The target was a bacterial protein containing a DUF985 domain, and the sequence used may represent just one domain of it. Its binding site combined a stretch of strand, several loops and a little helix, with nonpolar and aromatic side chains lying among charged ones.

Target sequence: MDKQAVINHLKLQRHPLEGGYFRRTYESEQDVSCIVGTRKLLTSIYYMLTDDSPIGFLHKNISDIMHYYHKGEAIKYTLVSPDGNLSEVVLGPEIENGQQLQLLVPGGYWKASSLCSGEFSLISEAVSPGFSYTDNQLATHEVIEQAYPEIKSQLNAYIK

Starting minibinder, 71 residues: NRKNEMIEDLREFLRDVFENPAYDRKDKKWTLKWAEEIIDKFKEKAGEVNPELLEKLERAYQKYKKEVESQ

Predicted structure:
Amino acid sequence: MDKQAVINHLKLQRHPLEGGYFRRTYESEQDVSCIVGTRKLLTSIYYMLTDDSPIGFLHKNISDIMHYYHKGEAIKYTLVSPDGNLSEVVLGPEIENGQQLQLLVPGGYWKASSLCSGEFSLISEAVSPGFSYTDNQLATHEVIEQAYPEIKSQLNAYIK
Amino acid sequence: NRKNEMIEDLREFLRDVFENPAYDRKDKKWTLKWAEEIIDKFKEKAGEVNPELLEKLERAYQKYKKEVESQ
């Protein structure tokens, strides 16, 4: 199944802020209290990187996010902990070669994603407490330079 | 600037969701919720964005919100 067929079957739309394609798949009706106030218990999306939109640009959220690989090429996650530790994890089908099928990105981490090769990579994200754009911070060069000057050069490609 | 481009992209995204019959009422409700959250965030930084663009986005949001509520 090619890129366009996946986009059409899953009704994915270009993400207006972070890049890639996505669609909301679930939002709990139950509320929970958390440090930022009230949120839904759980939200989830499909998320897809493609050759025409190969970067999920660097951003930070408050909630924990579980990522689940589904289909396509490998996808690389570039992560920065609150302490400034840079790490990379590759999600994909080659588990015998160290690719992972799941990844937890804890709240407070900066995260970017990039398509390793080919036409597309499809994953899901589950967020708990549920996602709100009021909790999201898209990286800027100024913010990252001030916070993490020693690794800024390694992040430049992921800052829009 | 970058934030003004995001405002335009969000307005276009709203239009695409509401004008494409493939998206159902639930898709539209979720899109309105996300737009509201993003608009609120831009209002907190109103001095950093073009006020005419933000106003256009908010008018589009209110138009589509009324369409969903009248269903």

The binder met this site with two helices and the loop between them. Helix 1 lay against target P16, L17 and F22, the loop reached target K11 and Q13, and helix 2 spanned the target's R23 to E27 strand and the region around Y133. All structures and binding outcomes described here were computational estimates, and none was measured.

## Mutant 1: Y23E and K33R

Y23E in the loop and K33R in helix 2 gave a predicted loss against the starting design. Glutamate kept a hydrogen bond to target Q13 but lacked the tyrosine's packing and its bond to the target K11 backbone. Arginine, though still positive, only grazed target E27, where lysine had formed a salt bridge. Either change could have been responsible.

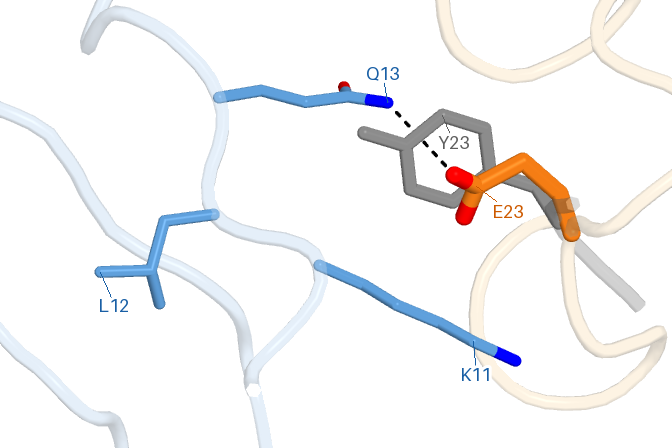
Y23E beside target K11, L12 and Q13, with the old side chain gray, the new one orange and target residues blue. Here and below, any dashes link polar atoms that lie close in one sampled model; the description keeps to bonds found in a majority of the models.

## Mutant 2: L10Q and D27L

Combining L10Q in helix 1 with D27L in helix 2 was predicted to weaken binding greatly. Binder L10 had only brushed target P16, while D27 had formed a salt bridge with target R23. Leucine cannot supply that charge pairing, a plausible cost, but the mutant could not be placed reliably enough to read its contacts.

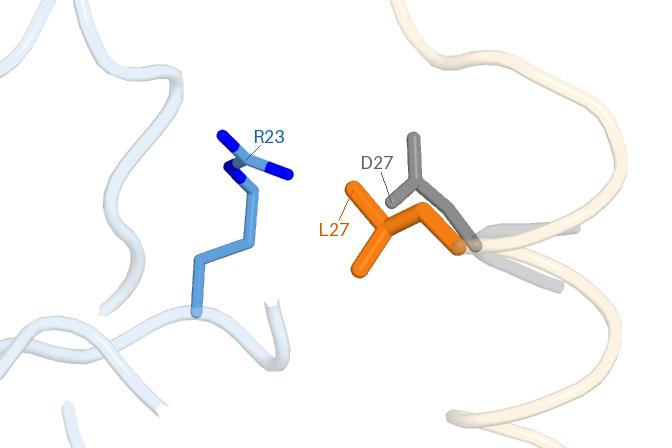
D27L beside target R23.

## Mutant 3: M6E and E37Q

M6E in helix 1 and E37Q in helix 2 produced a large predicted loss. Binder M6 had rested on target L17 and L138, and E37 had hydrogen-bonded to the target Y133 backbone. No dependable model of the complex emerged, although a charge between nonpolar leucines would probably be unfavorable.

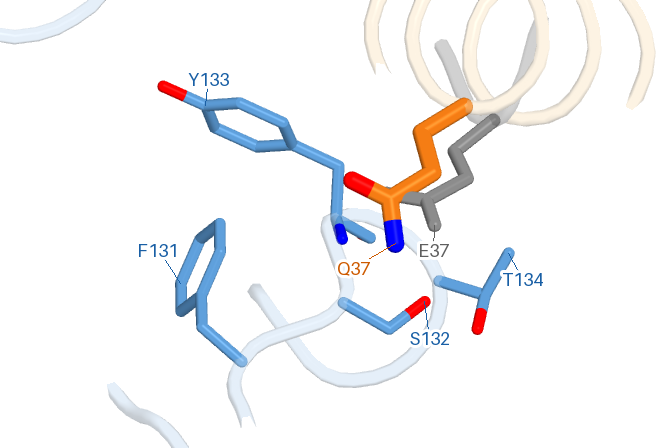
E37Q laid onto the earlier design's pose, with target F131, S132, Y133 and T134.

## Mutant 4: R2E and D9M

With R2E and D9M, both in helix 1, the binder was inferior by the score. Position 2 nearly lost touch with target K160, even though glutamate offered a complementary charge. Methionine lay against target P16 as aspartate had. Farther away, binder W34 lost its packing on target Y133, so the cost may have extended beyond the mutated positions.

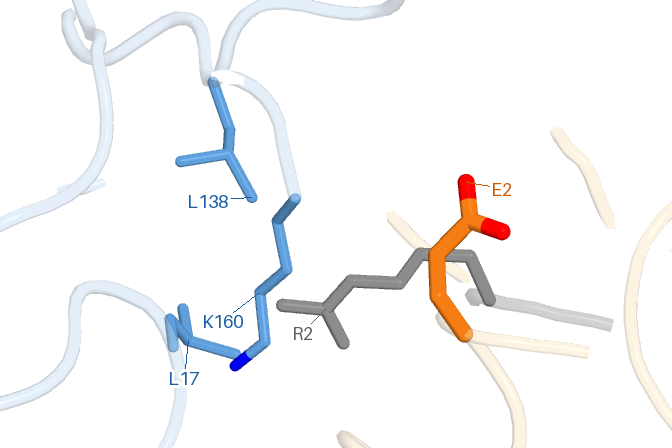
R2E with target L17, L138 and K160.

## Mutant 5: D16Y and I38A

D16Y in helix 1, paired with I38A in helix 2, was predicted to impair binding severely. Binder D16 had scarcely reached target Q13, whereas I38 had nestled against target L17 and Y133. Alanine may have been too short to cover that nonpolar patch, but the mutant's placement was uncertain and the added tyrosine could also have interfered.

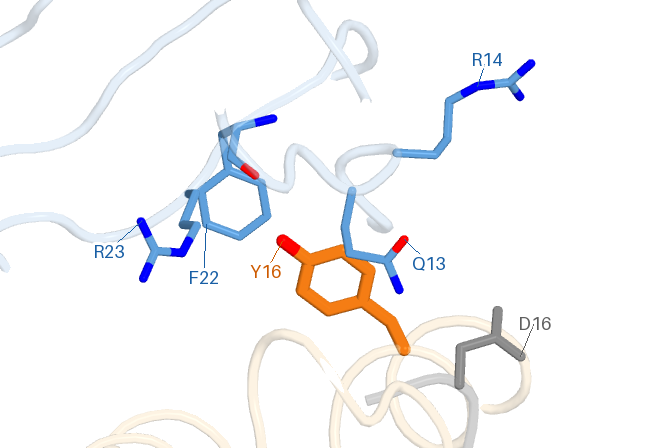
D16Y superimposed on the earlier design's pose, with target Q13, R14, F22 and R23.

## Mutant 6: F13H and W30F

A large predicted loss followed F13H in helix 1 and W30F in helix 2. Binder F13 had contacted target Q13, P16 and F22, and W30 had covered the target strand from R24 to E27. The new contacts could not be established. Both replacements kept a ring, suggesting that size or polarity mattered as well as aromatic character.

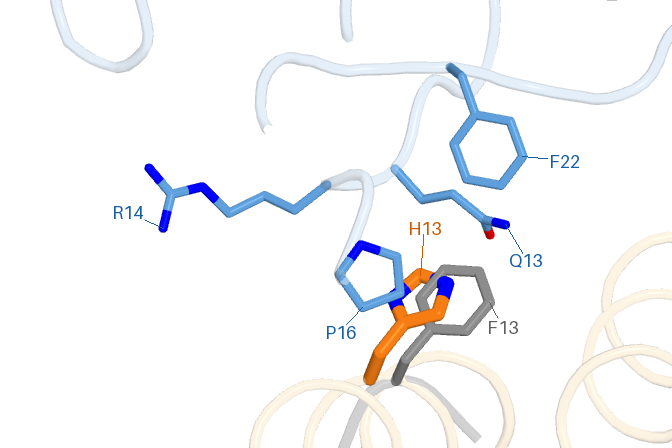
F13H among target Q13, R14, P16 and F22.

## Mutant 7: F13Q and Y23H

F13Q in helix 1 and Y23H in the loop were predicted to weaken binding. The new glutamine touched target Q13 and hydrogen-bonded to the target R14 backbone, but gave up target P16 and F22. Histidine retained packing on target K11 and Q13 without the tyrosine's hydrogen bonds. The added polar contact apparently did not repay these losses.

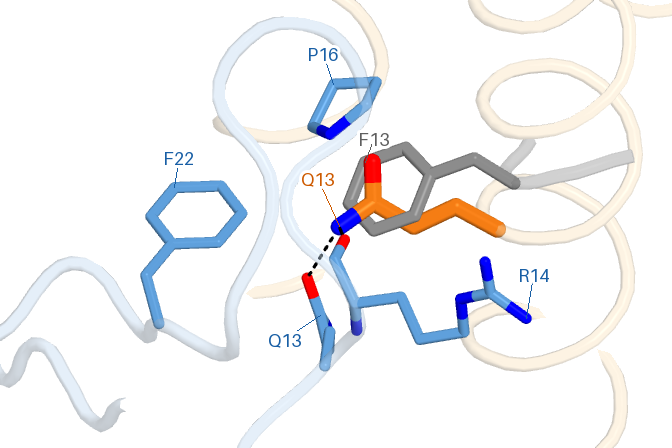
F13Q with target Q13, R14, P16 and F22.

## Mutant 8: D9F and I38W

The mutant carrying D9F in helix 1 and I38W in helix 2 was far inferior by the score. Binder D9 had sat against target P16, and I38 against target L17 and Y133. The bulkier rings may have crowded these surfaces, though there was no trustworthy pose to confirm it.

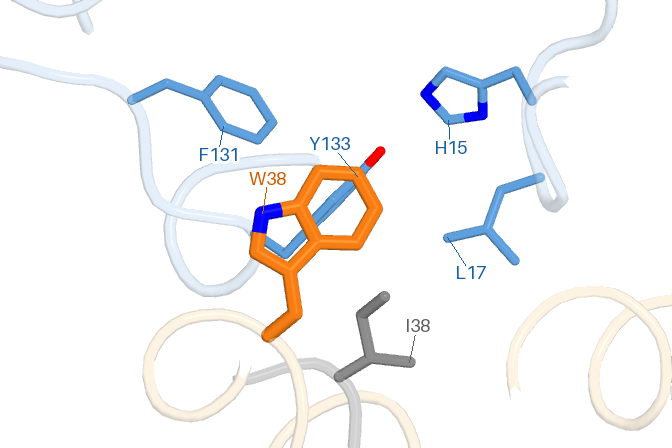
I38W overlaid on the earlier design's pose, with target H15, L17, F131 and Y133.

## Mutant 9: F13L and E37G

F13L in helix 1 and E37G in helix 2 were predicted to weaken binding sharply, and the binder's position became uncertain. Leucine removed the flat ring that had met target P16 and F22. Glycine removed the side chain that had engaged target S132 and Y133, and it also tends to destabilize helices. Any of these effects could have contributed.

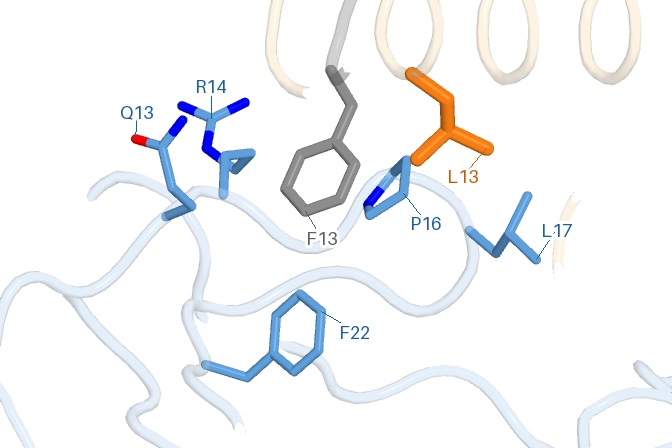
F13L laid onto the earlier design's pose, with target Q13, R14, P16, L17 and F22.

## Mutant 10: Y23L and W30N

Together, Y23L in the loop and W30N in helix 2 brought a predicted loss. Leucine still leaned on target K11 and Q13, without the tyrosine's hydrogen bonds. Asparagine made no lasting contact with the target strand that tryptophan had covered, a likely source of the loss. A new salt bridge between binder D9 and target K160 did not make up the difference.

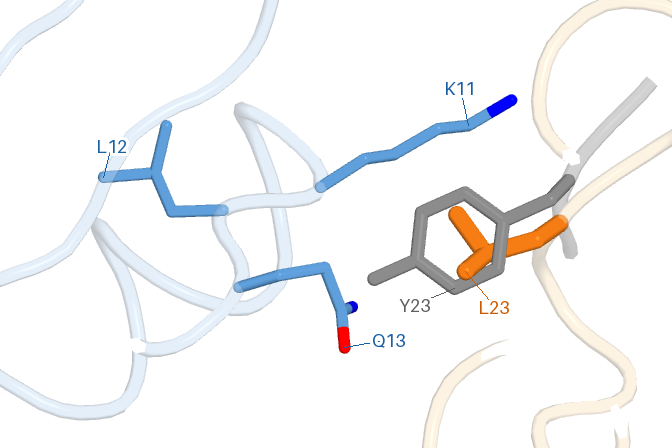
Y23L beside target K11, L12 and Q13.

## Mutant 11: W34E and E37H

W34E and E37H, about a turn apart in helix 2, were predicted to impair binding greatly. Binder W34 had packed against target F22 and Y133, with E37 alongside at target S132. The mutant had no reliable placement, but a carboxylate would seem a poor partner for those aromatic rings.

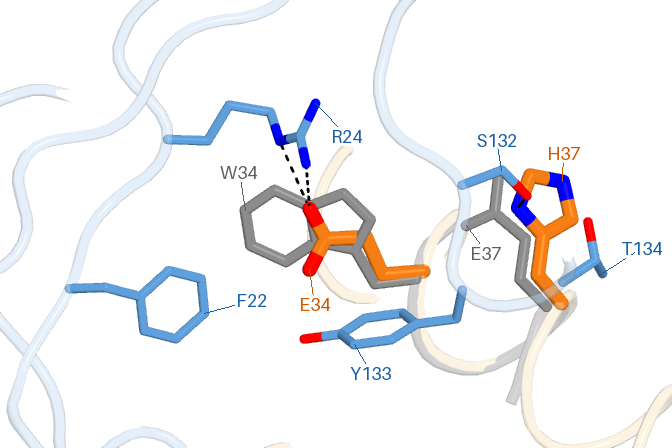
W34E and E37H with target F22, R24, S132, Y133 and T134.

## Mutant 12: D27P and I38A

Introducing D27P and I38A into helix 2 caused a large predicted loss. Proline removed the charge that had paired with target R23, and alanine shortened the side chain facing target L17 and Y133. The resulting contacts were unresolved, and neither mutation was tested alone. The starting sequence remained the best design so far.

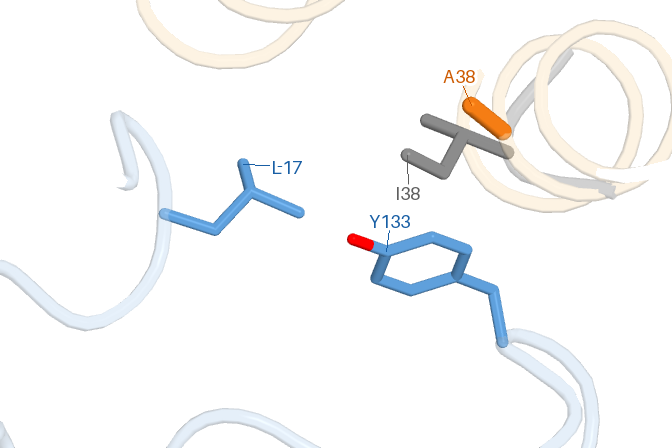
I38A beside target L17 and Y133.

## Mutant 13: F13Y and D40G

F13Y in helix 1 and D40G in helix 2 were predicted to improve binding. Tyrosine preserved the six-membered ring and its packing against target Q13, P16 and F22, while position 40 had no persistent target contact before or after. The contacts therefore did not explain the gain. Both mutations were carried forward in the new best design so far.

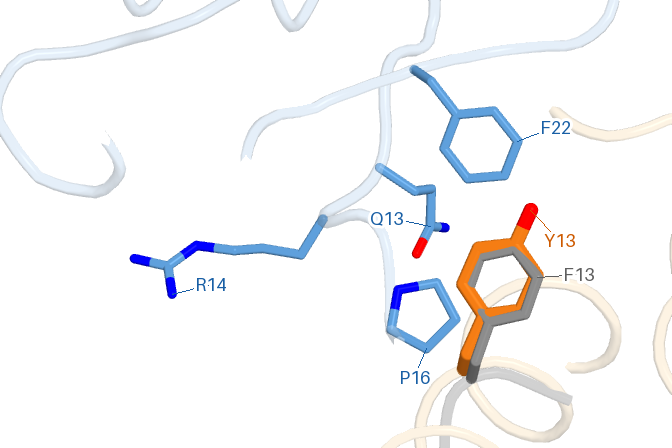
F13Y among target Q13, R14, P16 and F22.

## Mutant 14: R2G and Y23V

Adding R2G in helix 1 and Y23V in the loop to that design gave a large predicted loss. Glycine gave up arginine's packing on target K160 and its hydrogen bond to that residue's backbone. Valine hardly reached target Q13, and both it and neighboring binder A22 lacked the earlier hydrogen bonds to target K11, suggesting a loosened loop. Binder D9 gained a salt bridge to target K160, again without rescuing the mutant.

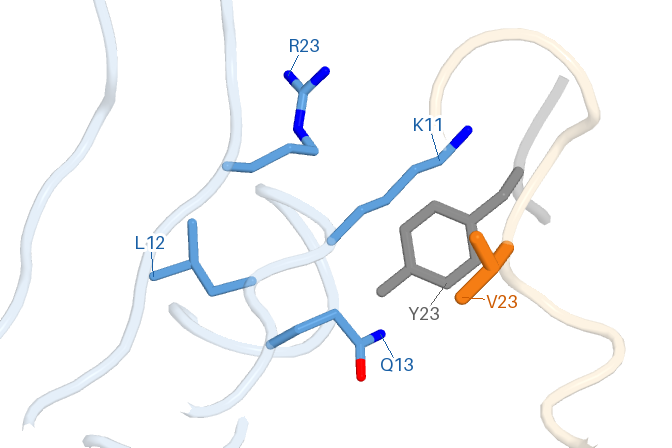
Y23V with target K11, L12, Q13 and R23.

## Mutant 15: Y13D and K41Q

Y13D in helix 1 with K41Q in helix 2 was far inferior by the score to the best design so far. Aspartate merely skimmed target R14 and P16 in place of the ring's broad packing. Glutamine bonded to the target Y133 backbone, whereas lysine had packed on that residue and bonded to the target N136 backbone. Binder D9, Y23 and W34 also lost interactions with target P16, Q13 and H15, respectively, which pointed to a wider disturbance.

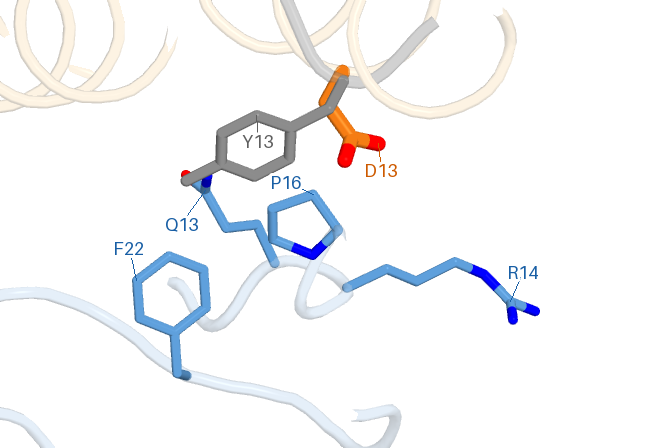
Y13D with target Q13, R14, P16 and F22.

## Mutant 16: R2L and W34F

R2L in helix 1 and W34F in helix 2 were predicted to strengthen binding greatly. Leucine stayed against target K160 without arginine's hydrogen bond. Phenylalanine kept the contacts that tryptophan had been making with target H15, P16 and F22, and exchanged target F131 for Y133. Binder L10 also settled onto target P16. The smaller ring may have allowed a closer fit, although its effect was not separated from that of R2L. Both mutations joined the best design so far.

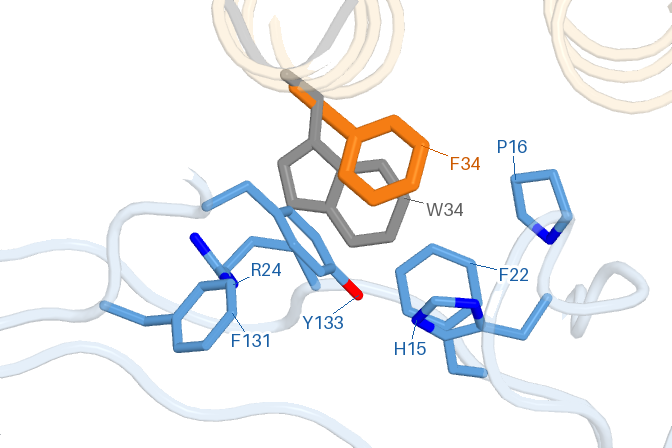
W34F among target H15, P16, F22, R24, F131 and Y133.

## Mutant 17: Y23L and E37Q

Y23L in the loop and E37Q in helix 2 yielded a predicted gain over that design, and both were kept. Leucine preserved packing on target K11 and Q13 while shedding the tyrosine's hydrogen bonds. Glutamine reproduced glutamate's contacts with target S132, Y133 and T134, so a negative charge appeared unnecessary there. Binder F34 additionally reached target F131, and binder K41 reached target T134, which may have helped.

Each mutation had earlier appeared in a predicted loss, Y23L with W30N and E37Q with M6E. That cast suspicion on those partners, though the surrounding sequence had also changed.

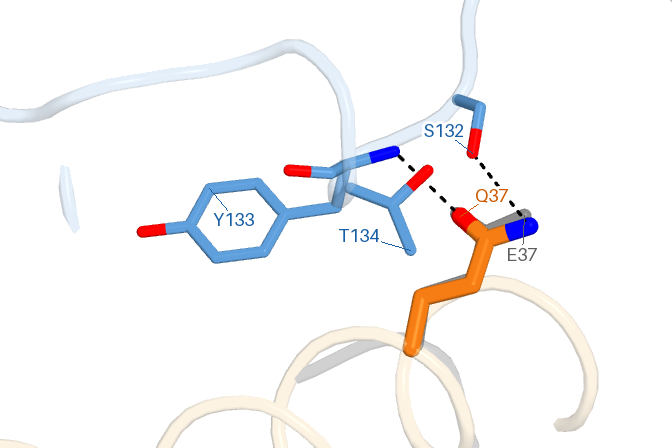
E37Q beside target S132, Y133 and T134.

## The final design and what the predictions favored

Mutant 17 was the best design overall and far superior to the start by the score. It carried R2L, F13Y, Y23L, W34F, E37Q and D40G, and its interface was predicted with confidence.

Final sequence: NLKNEMIEDLREYLRDVFENPALDRKDKKWTLKFAEQIIGKFKEKAGEVNPELLEKLERAYQKYKKEVESQ

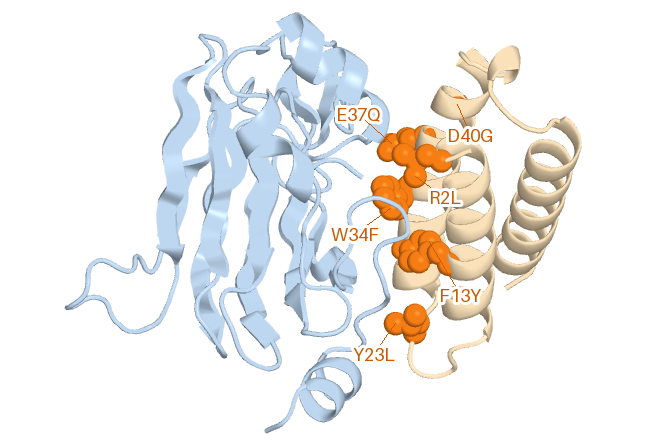
The whole final complex, with the target pale blue, the binder pale orange and side chains that differ from the start as orange spheres.

The predictions favored a nonpolar, aromatic center: tyrosine at binder position 13 and phenylalanine at 34 around target P16 and F22, with binder L10 alongside. Binder M6 and I38 supplied medium-sized nonpolar side chains against target L17, and binder W30 laid a broad ring across the target strand.

Around this center, the favored design kept salt bridges from binder D27 to target R23 and from binder K33 to target E27. Binder Q37 and K41 provided hydrogen bonds around target Y133, as the binder A22 backbone did at target K11. At binder positions 2 and 23, leucine's packing appeared sufficient without side-chain hydrogen bonds.

Because mutations came in pairs, the evidence against any single one was tentative. On the binder, the predictions argued against acidic residues at 2, 6, 13, 23 or 34, smaller side chains at 13 or 30, much less or much more bulk at 38, and removing the charge at 27. Glycine at 2 or 37 and valine at 23 also accompanied large predicted losses. The favored substitutions at the interface were those that preserved the existing packing while adjusting a side chain's size or polarity.